The starting design was a 121-residue nanobody (VHH) against an NTP pyrophosphohydrolase MazG-like domain-containing protein from Clostridium. It sat with all three CDRs on a largely helical, acidic surface.

Target: MMIKFMQLGKNPVTGEDNEKDTWELINKDFKEESNEMLEAIQEGKLIHIAEETFDVIQVCIRSLVLLKKNGINLEVENKQHNKKLVKRRWNYLRFIRVFWDK

Starting nanobody: QVQLVETGGGLVQPGGSLRLSCTASGYAIDYHVNNWVRQAPGKGLEWLSGIHGSRGSAYYVDSVKGRFTISRDNAKNTLYLQMNSLQPDDTAVYFCARSRGIYSIFEFSYWGQGTQVTVSS

In silico complex, binder last:
């Protein structure tokens, strides 16, 4: 199974431009999308939960993009995060691999 | 429980103005995308305007740009539509509606009951 996420640019209808993203915008949008995901879970409709889950992932992708733009090495930070999970005694079932296209 | 209640509709002469209100309960309007949608007699739904929750930016269908202004008062949890230069073809039931999210702004999860606006001599 392959899942692809688009790195979004500009929306000409709303004027949103993710190439001009900020931590303030990410903070505000995360609050909105996470609340919509919580409401979808309470509603209990799986299709709506899936929709809001992907919307939250989109905001998190914007966070990763902005971290990378600010000099964070995502591979290093991901490896460190996985090491912490193992140190905290998590067993893992598998790796889910994410490829960043150039 | 999410509820949306529109008020402020009525009869107005061509060239006149009205301000519609939509009071939300069960959620904070500055954490969601909220919209105005209308349905003219015998016609389908037409999206008019939306306001981004966290950003506060407003966007409009071309046919109402410059005449209609969406705004909100977060302390009152109320969405507004200021309608100026009204013409007979603006006659419709006006609804407020909450979008499903910032990536699905034209999909609406909650609706008000609507308020009638009639523009005639």
């Amino acid at each position: 199974m392959m899942i692809k996420f688009m790195q979004l640019g500009k929306n000409p209808v709303t004027g949103e431009d993710n190439e001009k993203d900020t931590w303030e915008l990410i903070n505000k949008d995360f609050k909105e999308e996470s609340n919509e995901m919580l409401e979808a879970i309470q509603e209990g409709k799986l299709i709506h939960i899936a929709e809001e889950t992907f919307d939250v992932i989109q905001v998190c992708i914007r966070s990763l993009v902005l971290l990378k733009k600010n000099g964070i090495n995502l591979e290093v930070e991901n490896k460190q995060h996985n090491k912490k999970l193992v140190k905290r005694r998590w067993n893992y079932l598998r790796f889910i691999r994410v490829f960043w296209d150039k | 429980q999410v509820q949306l209640v529109e008020t402020g509709g009525g009869l107005v002469q061509p060239g006149g103005s009205l301000r519609l209100s939509c009071t939300a309960s069960g959620y904070a309007i500055d954490y969601h995308v909220n919209n105005w949608v209308r349905q003219a007699p015998g016609k389908g739904l037409e999206w008019l305007s939306g306001i981004h929750g966290s950003r506060g930016s407003a966007y409009y269908v071309d046919s109402v740009k410059g005449r209609f202004t969406i705004s909100r008062d977060n302390a009152k949890n109320t969405l507004y539509l200021q309608m100026n230069s009204l013409q007979p073809d603006d006659t419709a039931v006006y609804f407020c509606a909450r979008s499903r999210g910032i990536y699905s702004i034209f999909e609406f999860s909650y609706w008000g009951q609507g308020t009638q606006v009639t523009v005639s001599s």

Numbering is sequential along each chain, with no antibody scheme. CDR1 lay along the target helix bearing Lys31, Glu32 and Glu36, while CDR2 reached target Asp29 and the loop around Glu16. In CDR3, Arg98 and Arg100 formed salt bridges with target glutamates, and Tyr103 rested against target Leu8 and Val59. All the structures and binding outcomes here came from prediction, and none was measured. Each variant was compared with its parent, the best design up to that point.

## Variant 1: H52N/S54E

In CDR2, His52 grazed target Glu16, Asp29 and Glu32, while Ser54 lay against target Lys28 and hydrogen-bonded to Asp29. The binder with H52N/S54E was predicted to bind less avidly than the parent. No reliable pose emerged. A glutamate beside target Asp29 could have been repelled, but its effect was not separated from that of H52N.

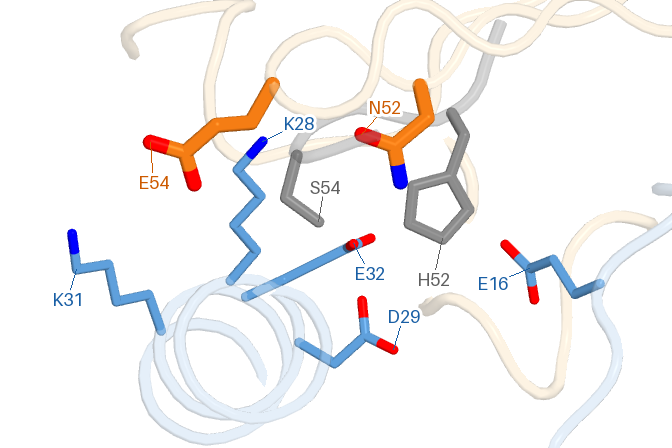
H52N/S54E near target Glu16, Lys28, Asp29 and Glu32, with old side chains gray, new ones orange and target residues blue. In every panel, a dashed line is a polar contact in that particular model; a bond that most other predictions lack is treated as absent in the text.

## Variant 2: V33Y/R100Y

The backbone of binder Val33 hydrogen-bonded to target Glu32, and Arg100 engaged target His48 and formed a salt bridge with Glu51. With V33Y/R100Y in place, the binder appeared to underperform the parent in the prediction. It could not be placed with confidence, so the lost charge pair and crowding at position 33 both remained possible causes.

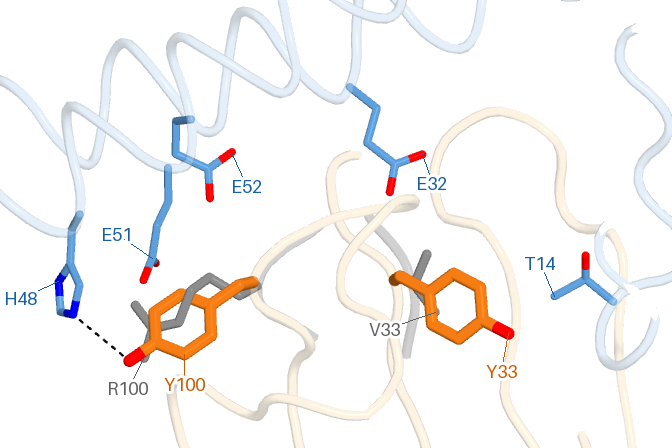
V33Y/R100Y with target Thr14, Glu32, His48, Glu51 and Glu52.

## Variant 3: S54R

This substitution replaced the serine that touched target Lys28 and Asp29. The computed result was an improvement in binding, and S54R was carried forward. Arg54 lay against target Lys28 and Glu32, with a backbone hydrogen bond to the latter. Extra positive charge probably suited the acidic surface overall, even with target Lys31 close by.

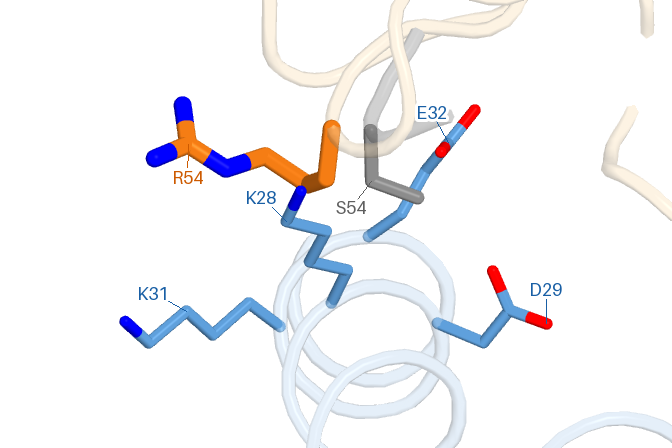
S54R beside target Lys28, Asp29, Lys31 and Glu32.

## Variant 4: Y27K

Tyr27 in CDR1 made only glancing contact with target Glu39. The Y27K binder was expected to bind far less avidly than the parent, and it had no dependable pose. So marginal a contact did not explain the loss, although the tyrosine may have supported the shape of CDR1.

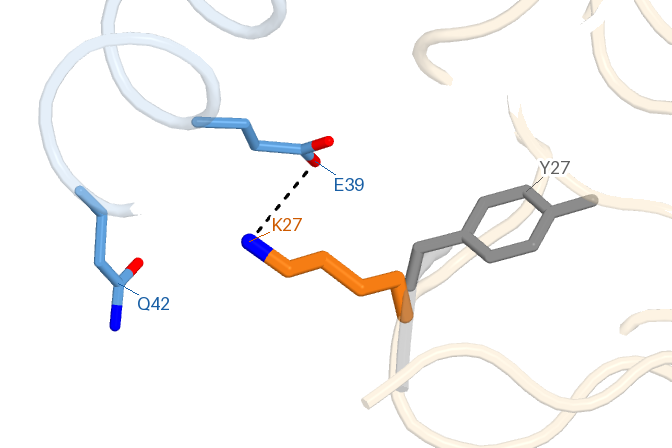
Y27K near target Glu39 and Gln42.

## Variant 5: R98N/Y103H

In CDR3, Arg98 paired with target Glu39. Tyr103 nestled among target Leu8, Asp55, Gln58 and Val59 and hydrogen-bonded to Arg62. With both replaced, the modelled binder fell far short of the parent. Its placement was uncertain, but giving up a salt bridge and a well-packed ring together offered a plausible explanation.

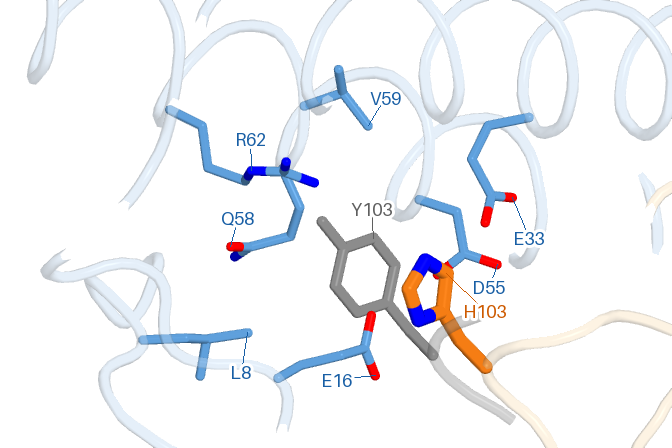
Y103H among target Leu8, Asp55, Gln58, Val59 and Arg62.

## Variant 6: Y103N

Here only the tyrosine lying by target Leu8, Val59 and Arg62 was changed. The predicted result was a large loss of binding, with no convincing pose. Since binder Arg98 was intact, this variant showed that Tyr103 mattered in its own right. Asparagine was probably too short and polar to fill the ring's space.

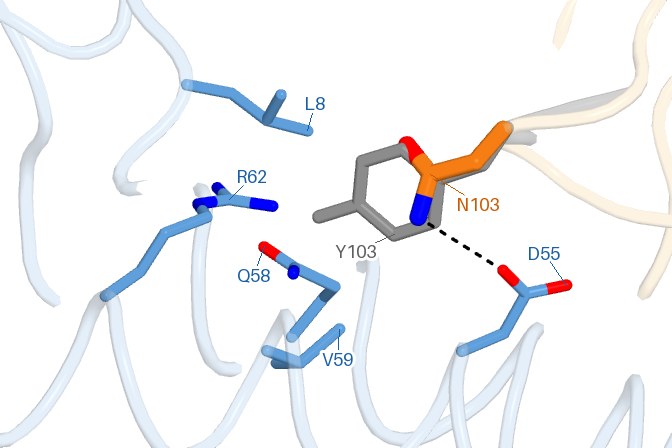
Y103N with target Leu8, Asp55, Gln58, Val59 and Arg62.

## Variant 7: H52T/S104R

Binder His52 only brushed the target, and Ser104 hydrogen-bonded to target Glu51. The binder with H52T/S104R was predicted to bind more avidly, and it became the parent, with S54R retained.

Thr52 settled against target Thr14. Arg104 lay along target Glu51, hydrogen-bonded to its backbone and formed a salt bridge with Asp55. Elsewhere, binder His32 shifted toward target Glu32, and Arg54 reached target Glu16. The new charge pair was an attractive explanation, although the smaller residue at position 52 could also have helped.

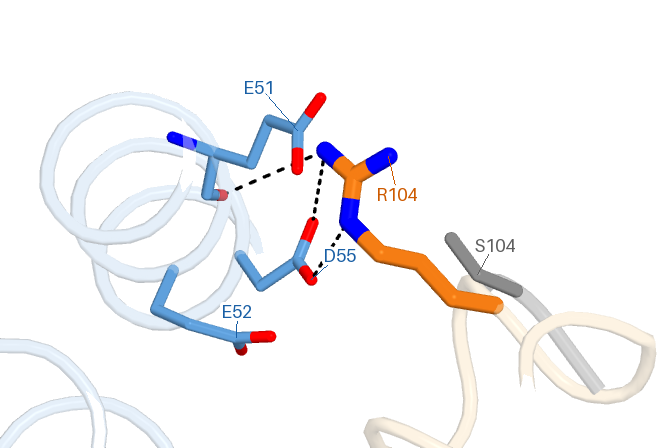
S104R beside target Glu51, Glu52 and Asp55.

## Variant 8: R100H

Binder Arg100 now rested on target His48 and bridged Glu51 and Glu52. With R100H in place, the binder was computed to underperform the parent by a wide margin. His100 made just a hydrogen bond to target Glu52. Being shorter and mostly neutral, histidine probably could not serve this acidic cluster, and new salt bridges from binder Arg104 to both glutamates did not make up the difference.

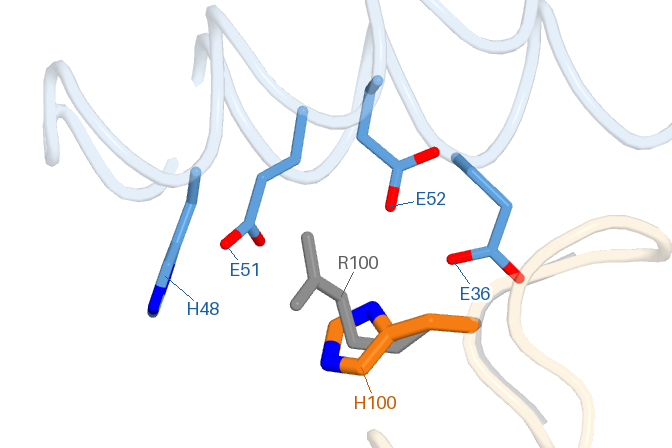
R100H among target Glu36, His48, Glu51 and Glu52.

## Variant 9: Y103F/Y110F

Both binder tyrosines combined packing with a hydrogen bond, Tyr103 to target Arg62 and Tyr110 to target Glu39. Removing their hydroxyls brought a predicted loss of binding. Phe103 stayed in its pocket without the hydrogen bond, while Phe110 made no consistent contact. The hydroxyls probably helped anchor the rings, but the cost could not be divided between them.

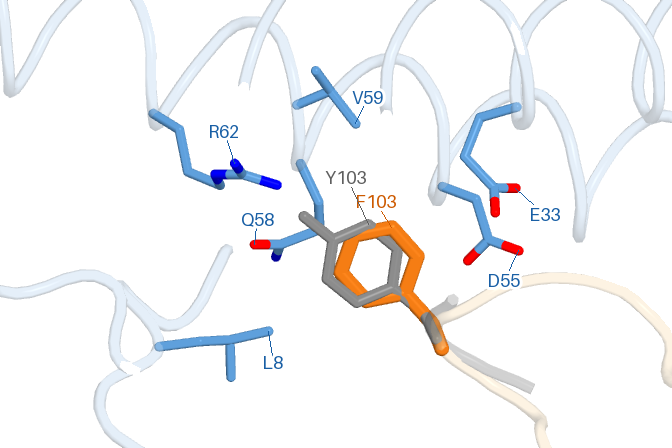
Y103F surrounded by target Leu8, Glu33, Asp55, Gln58, Val59 and Arg62.

## Variant 10: Y59F/Y110N

Tyr59 in CDR2 covered target Val13 and Thr14, and Tyr110 in CDR3 held target Glu39. The Y59F/Y110N binder was expected to bind much less avidly than the parent. Phe59 preserved the packing, whereas Asn110 lost steady contact and binder Arg54 lost its salt bridge to target Glu16. That made Y110N the likelier cause, though it was not tested alone.

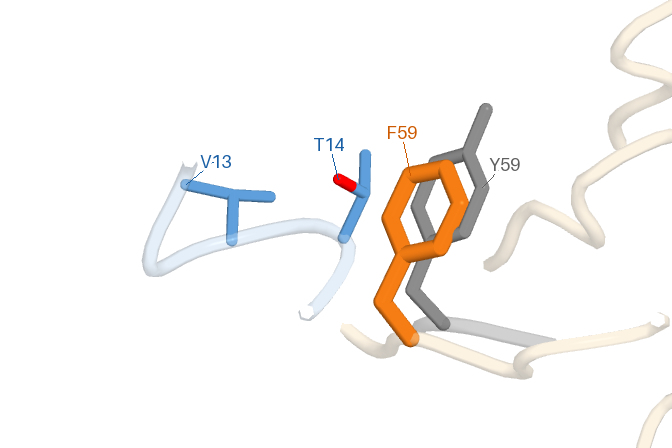
Y59F against target Val13 and Thr14.

## Variant 11: G101A

Gly101 in CDR3 skimmed target Glu32, Glu33 and Glu36. With alanine there, the binder trailed far behind the parent in the prediction and had no well-defined pose. There may have been no room for even a methyl group, or the loop may have needed backbone angles that favor glycine.

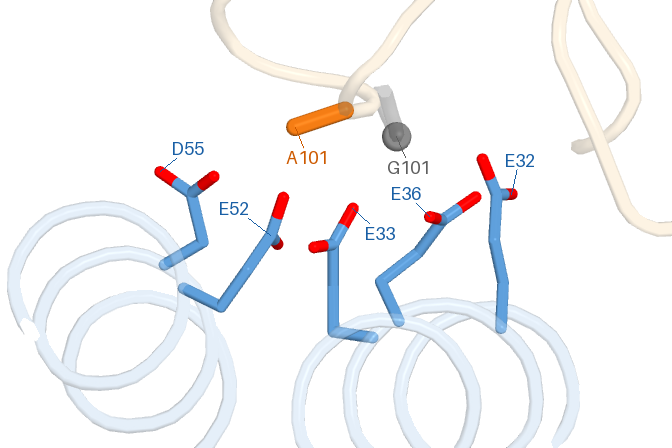
G101A near target Glu32, Glu33 and Glu36.

## Variant 12: Y110E

Binder Tyr110 leaned on target Glu39 and hydrogen-bonded to it. Swapping it for glutamate produced a large computed loss of binding. Glu110 put a negative charge beside that same carboxylate, probably turning a favorable contact into repulsion. Binder Arg100 also lost its packing with target His48 and its salt bridge to Glu51.

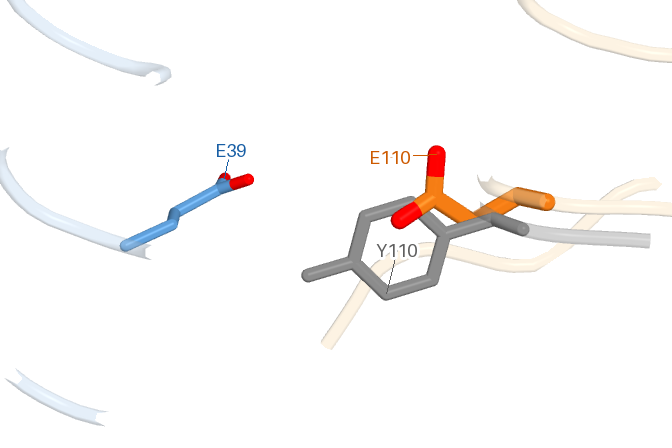
Y110E next to target Glu39.

## Variant 13: G53W/G101R

Binder Gly53 lightly touched target Lys28, and Gly101 lay just off target Glu32, Glu33 and Glu36. The binder with G53W/G101R was predicted to bind far less avidly than the parent. No trustworthy pose was obtained. Arginine complemented the nearby charges in principle, but the G101A result suggested that position 101 had little tolerance for a side chain. The tryptophan's share was unknown.

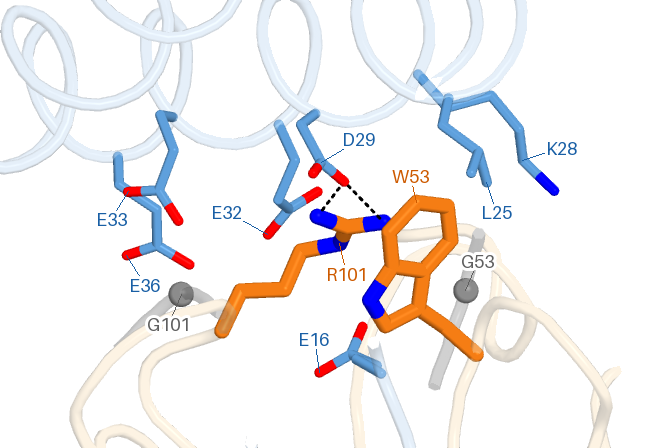
G53W/G101R with target Lys28, Asp29, Glu32, Glu33 and Glu36.

## Variant 14: V33T/R54S

Binder Val33 met target Glu32 through its backbone. Arg54 by now formed salt bridges with target Glu16, Asp21 and Asp29, close to Arg62. With V33T/R54S in place, the binder was predicted to outbind the parent, and both substitutions were kept.

Thr33, similar in shape to valine, retained the backbone bond and added a side-chain hydrogen bond to target Glu32. Ser54 resumed its original contacts, while binder Arg55 packed against target Glu16 and paired with the acids Arg54 had held. That takeover may have made Arg54 dispensable, though neither substitution was isolated on this parent.

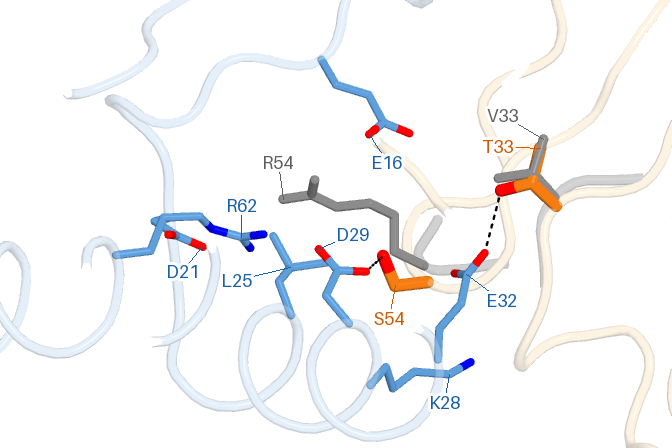
V33T/R54S with target Glu16, Asp21, Lys28, Asp29 and Glu32.

## Variant 15: D30W/R104H

Binder Asp30 formed a salt bridge with target Lys28, and Arg104 formed another with target Asp55 while lying along Glu51. Replacing both gave a large loss in modelled binding. Trp30 found no lasting contact, and His104 hydrogen-bonded to target Glu51 and Asp55. Those bonds were probably a poor exchange for the charge pairs.

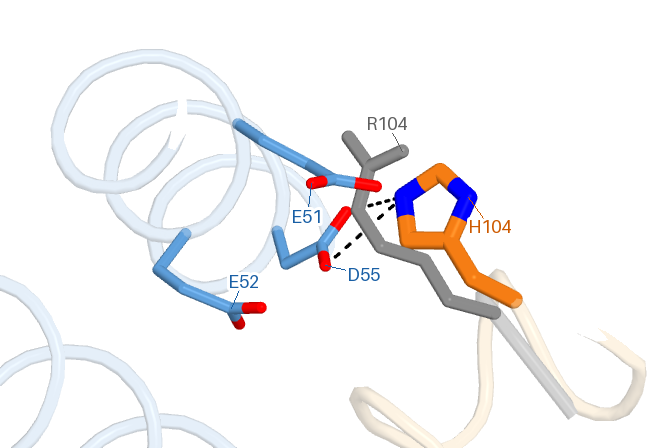
R104H beside target Glu51, Glu52 and Asp55.

## Variant 16: S57T

Ser57 in CDR2 sat against target Glu16 and hydrogen-bonded to it. The S57T binder was expected to bind less avidly than the parent. Thr57 merely grazed target Thr14, and binder Thr52 also lost its hold on target Glu16. The added methyl group probably disturbed a closely fitted set of hydrogen bonds.

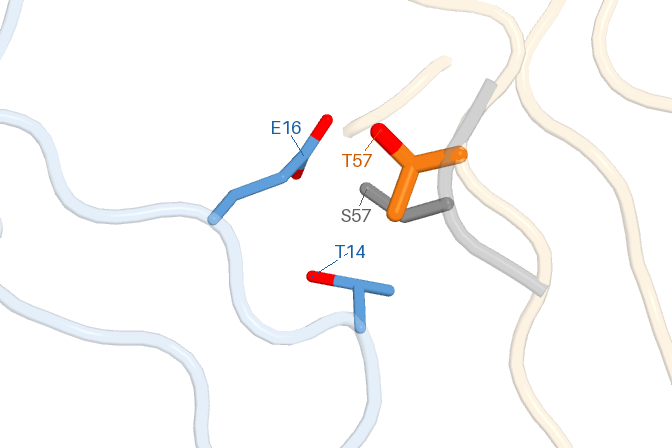
S57T near target Thr14 and Glu16.

## Variant 17: Y31S/R100K

Binder Tyr31 lay across target Lys28 and Lys31, while Arg100 touched target His48 and paired with Glu51 and Glu52. With Y31S/R100K in place, the binder was computed to underperform the parent. Both new residues made only marginal contacts. Lysine kept the charge but not the salt bridges, suggesting that arginine's reach and broad guanidinium group mattered, although losing the ring at 31 may also have contributed.

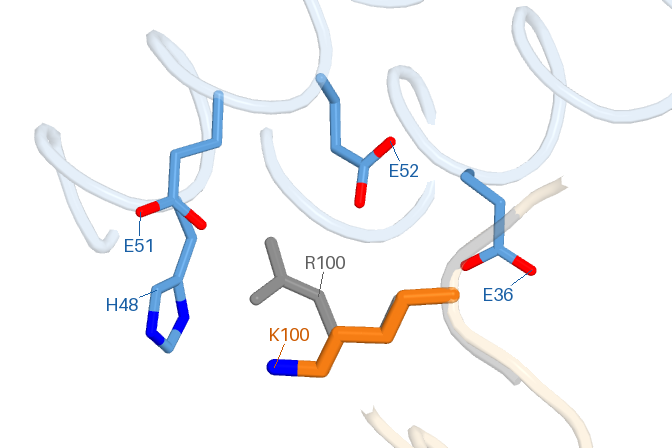
R100K among target Glu36, His48, Glu51 and Glu52.

## Variant 18: T52Y/Y110E

Binder Thr52 touched target Thr14 and hydrogen-bonded to Glu16, and Tyr110 still held target Glu39. The predicted effect of T52Y/Y110E was a loss of binding. Tyr52 kept both of threonine's partners, but Glu110 made no stable contact. Y110E was the likely cause, given its large penalty alone on an earlier parent.

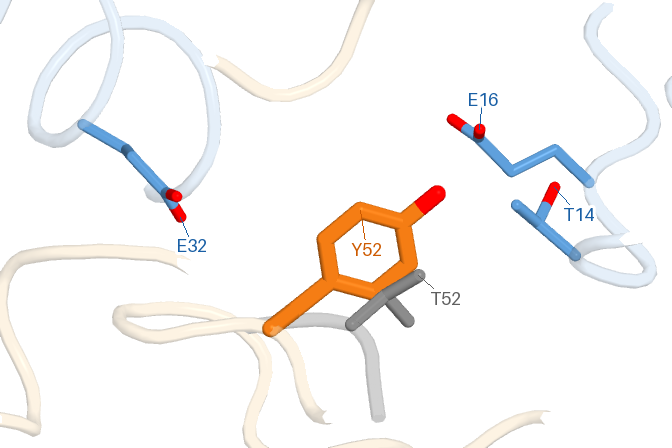
T52Y with target Thr14, Glu16 and Glu32.

## The final design

The best design was variant 14, which differed from the start by V33T/H52T/S104R, position 54 having returned to serine. It was predicted to bind far better than the start, with moderate confidence in the modelled interface.

Final nanobody: QVQLVETGGGLVQPGGSLRLSCTASGYAIDYHTNNWVRQAPGKGLEWLSGITGSRGSAYYVDSVKGRFTISRDNAKNTLYLQMNSLQPDDTAVYFCARSRGIYRIFEFSYWGQGTQVTVSS

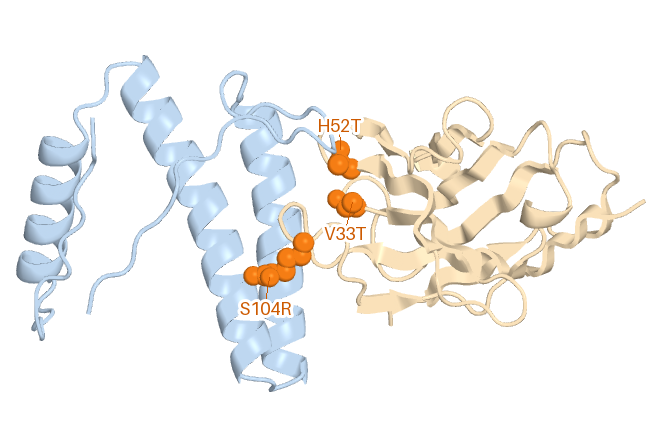
The final complex, with the target pale blue, the binder pale orange and side chains that differ from the start as orange spheres.

## What this target wants

The predictions favored a CDR3 with arginines at 100 and 104, facing target Glu51, Glu52 and Asp55, and tyrosines at 103 and 110 that both packed and hydrogen-bonded. They also favored glycine at 101. Binder Arg98 paired with target Glu36 and Glu39, although its contribution was never isolated.

In CDR1 and CDR2, the preferred design used small hydroxyl side chains: Thr33 for target Glu32, Ser54 for target Asp29, and Thr52 and Ser57 for target Glu16. An arginine at 54 or 55 met the nearby acids, while binder Asp30 and Tyr31 served target Lys28. Several of these preferences rested on paired substitutions and were correspondingly less certain.

The predictions argued against an acid facing target Glu39, histidine at 100, any side chain tried at 101, and a small polar residue in place of Tyr103. Even the conservative S57T carried a cost, and Y27K a large one. On this acidic target, positive charge appeared to help only where its position and shape also fit.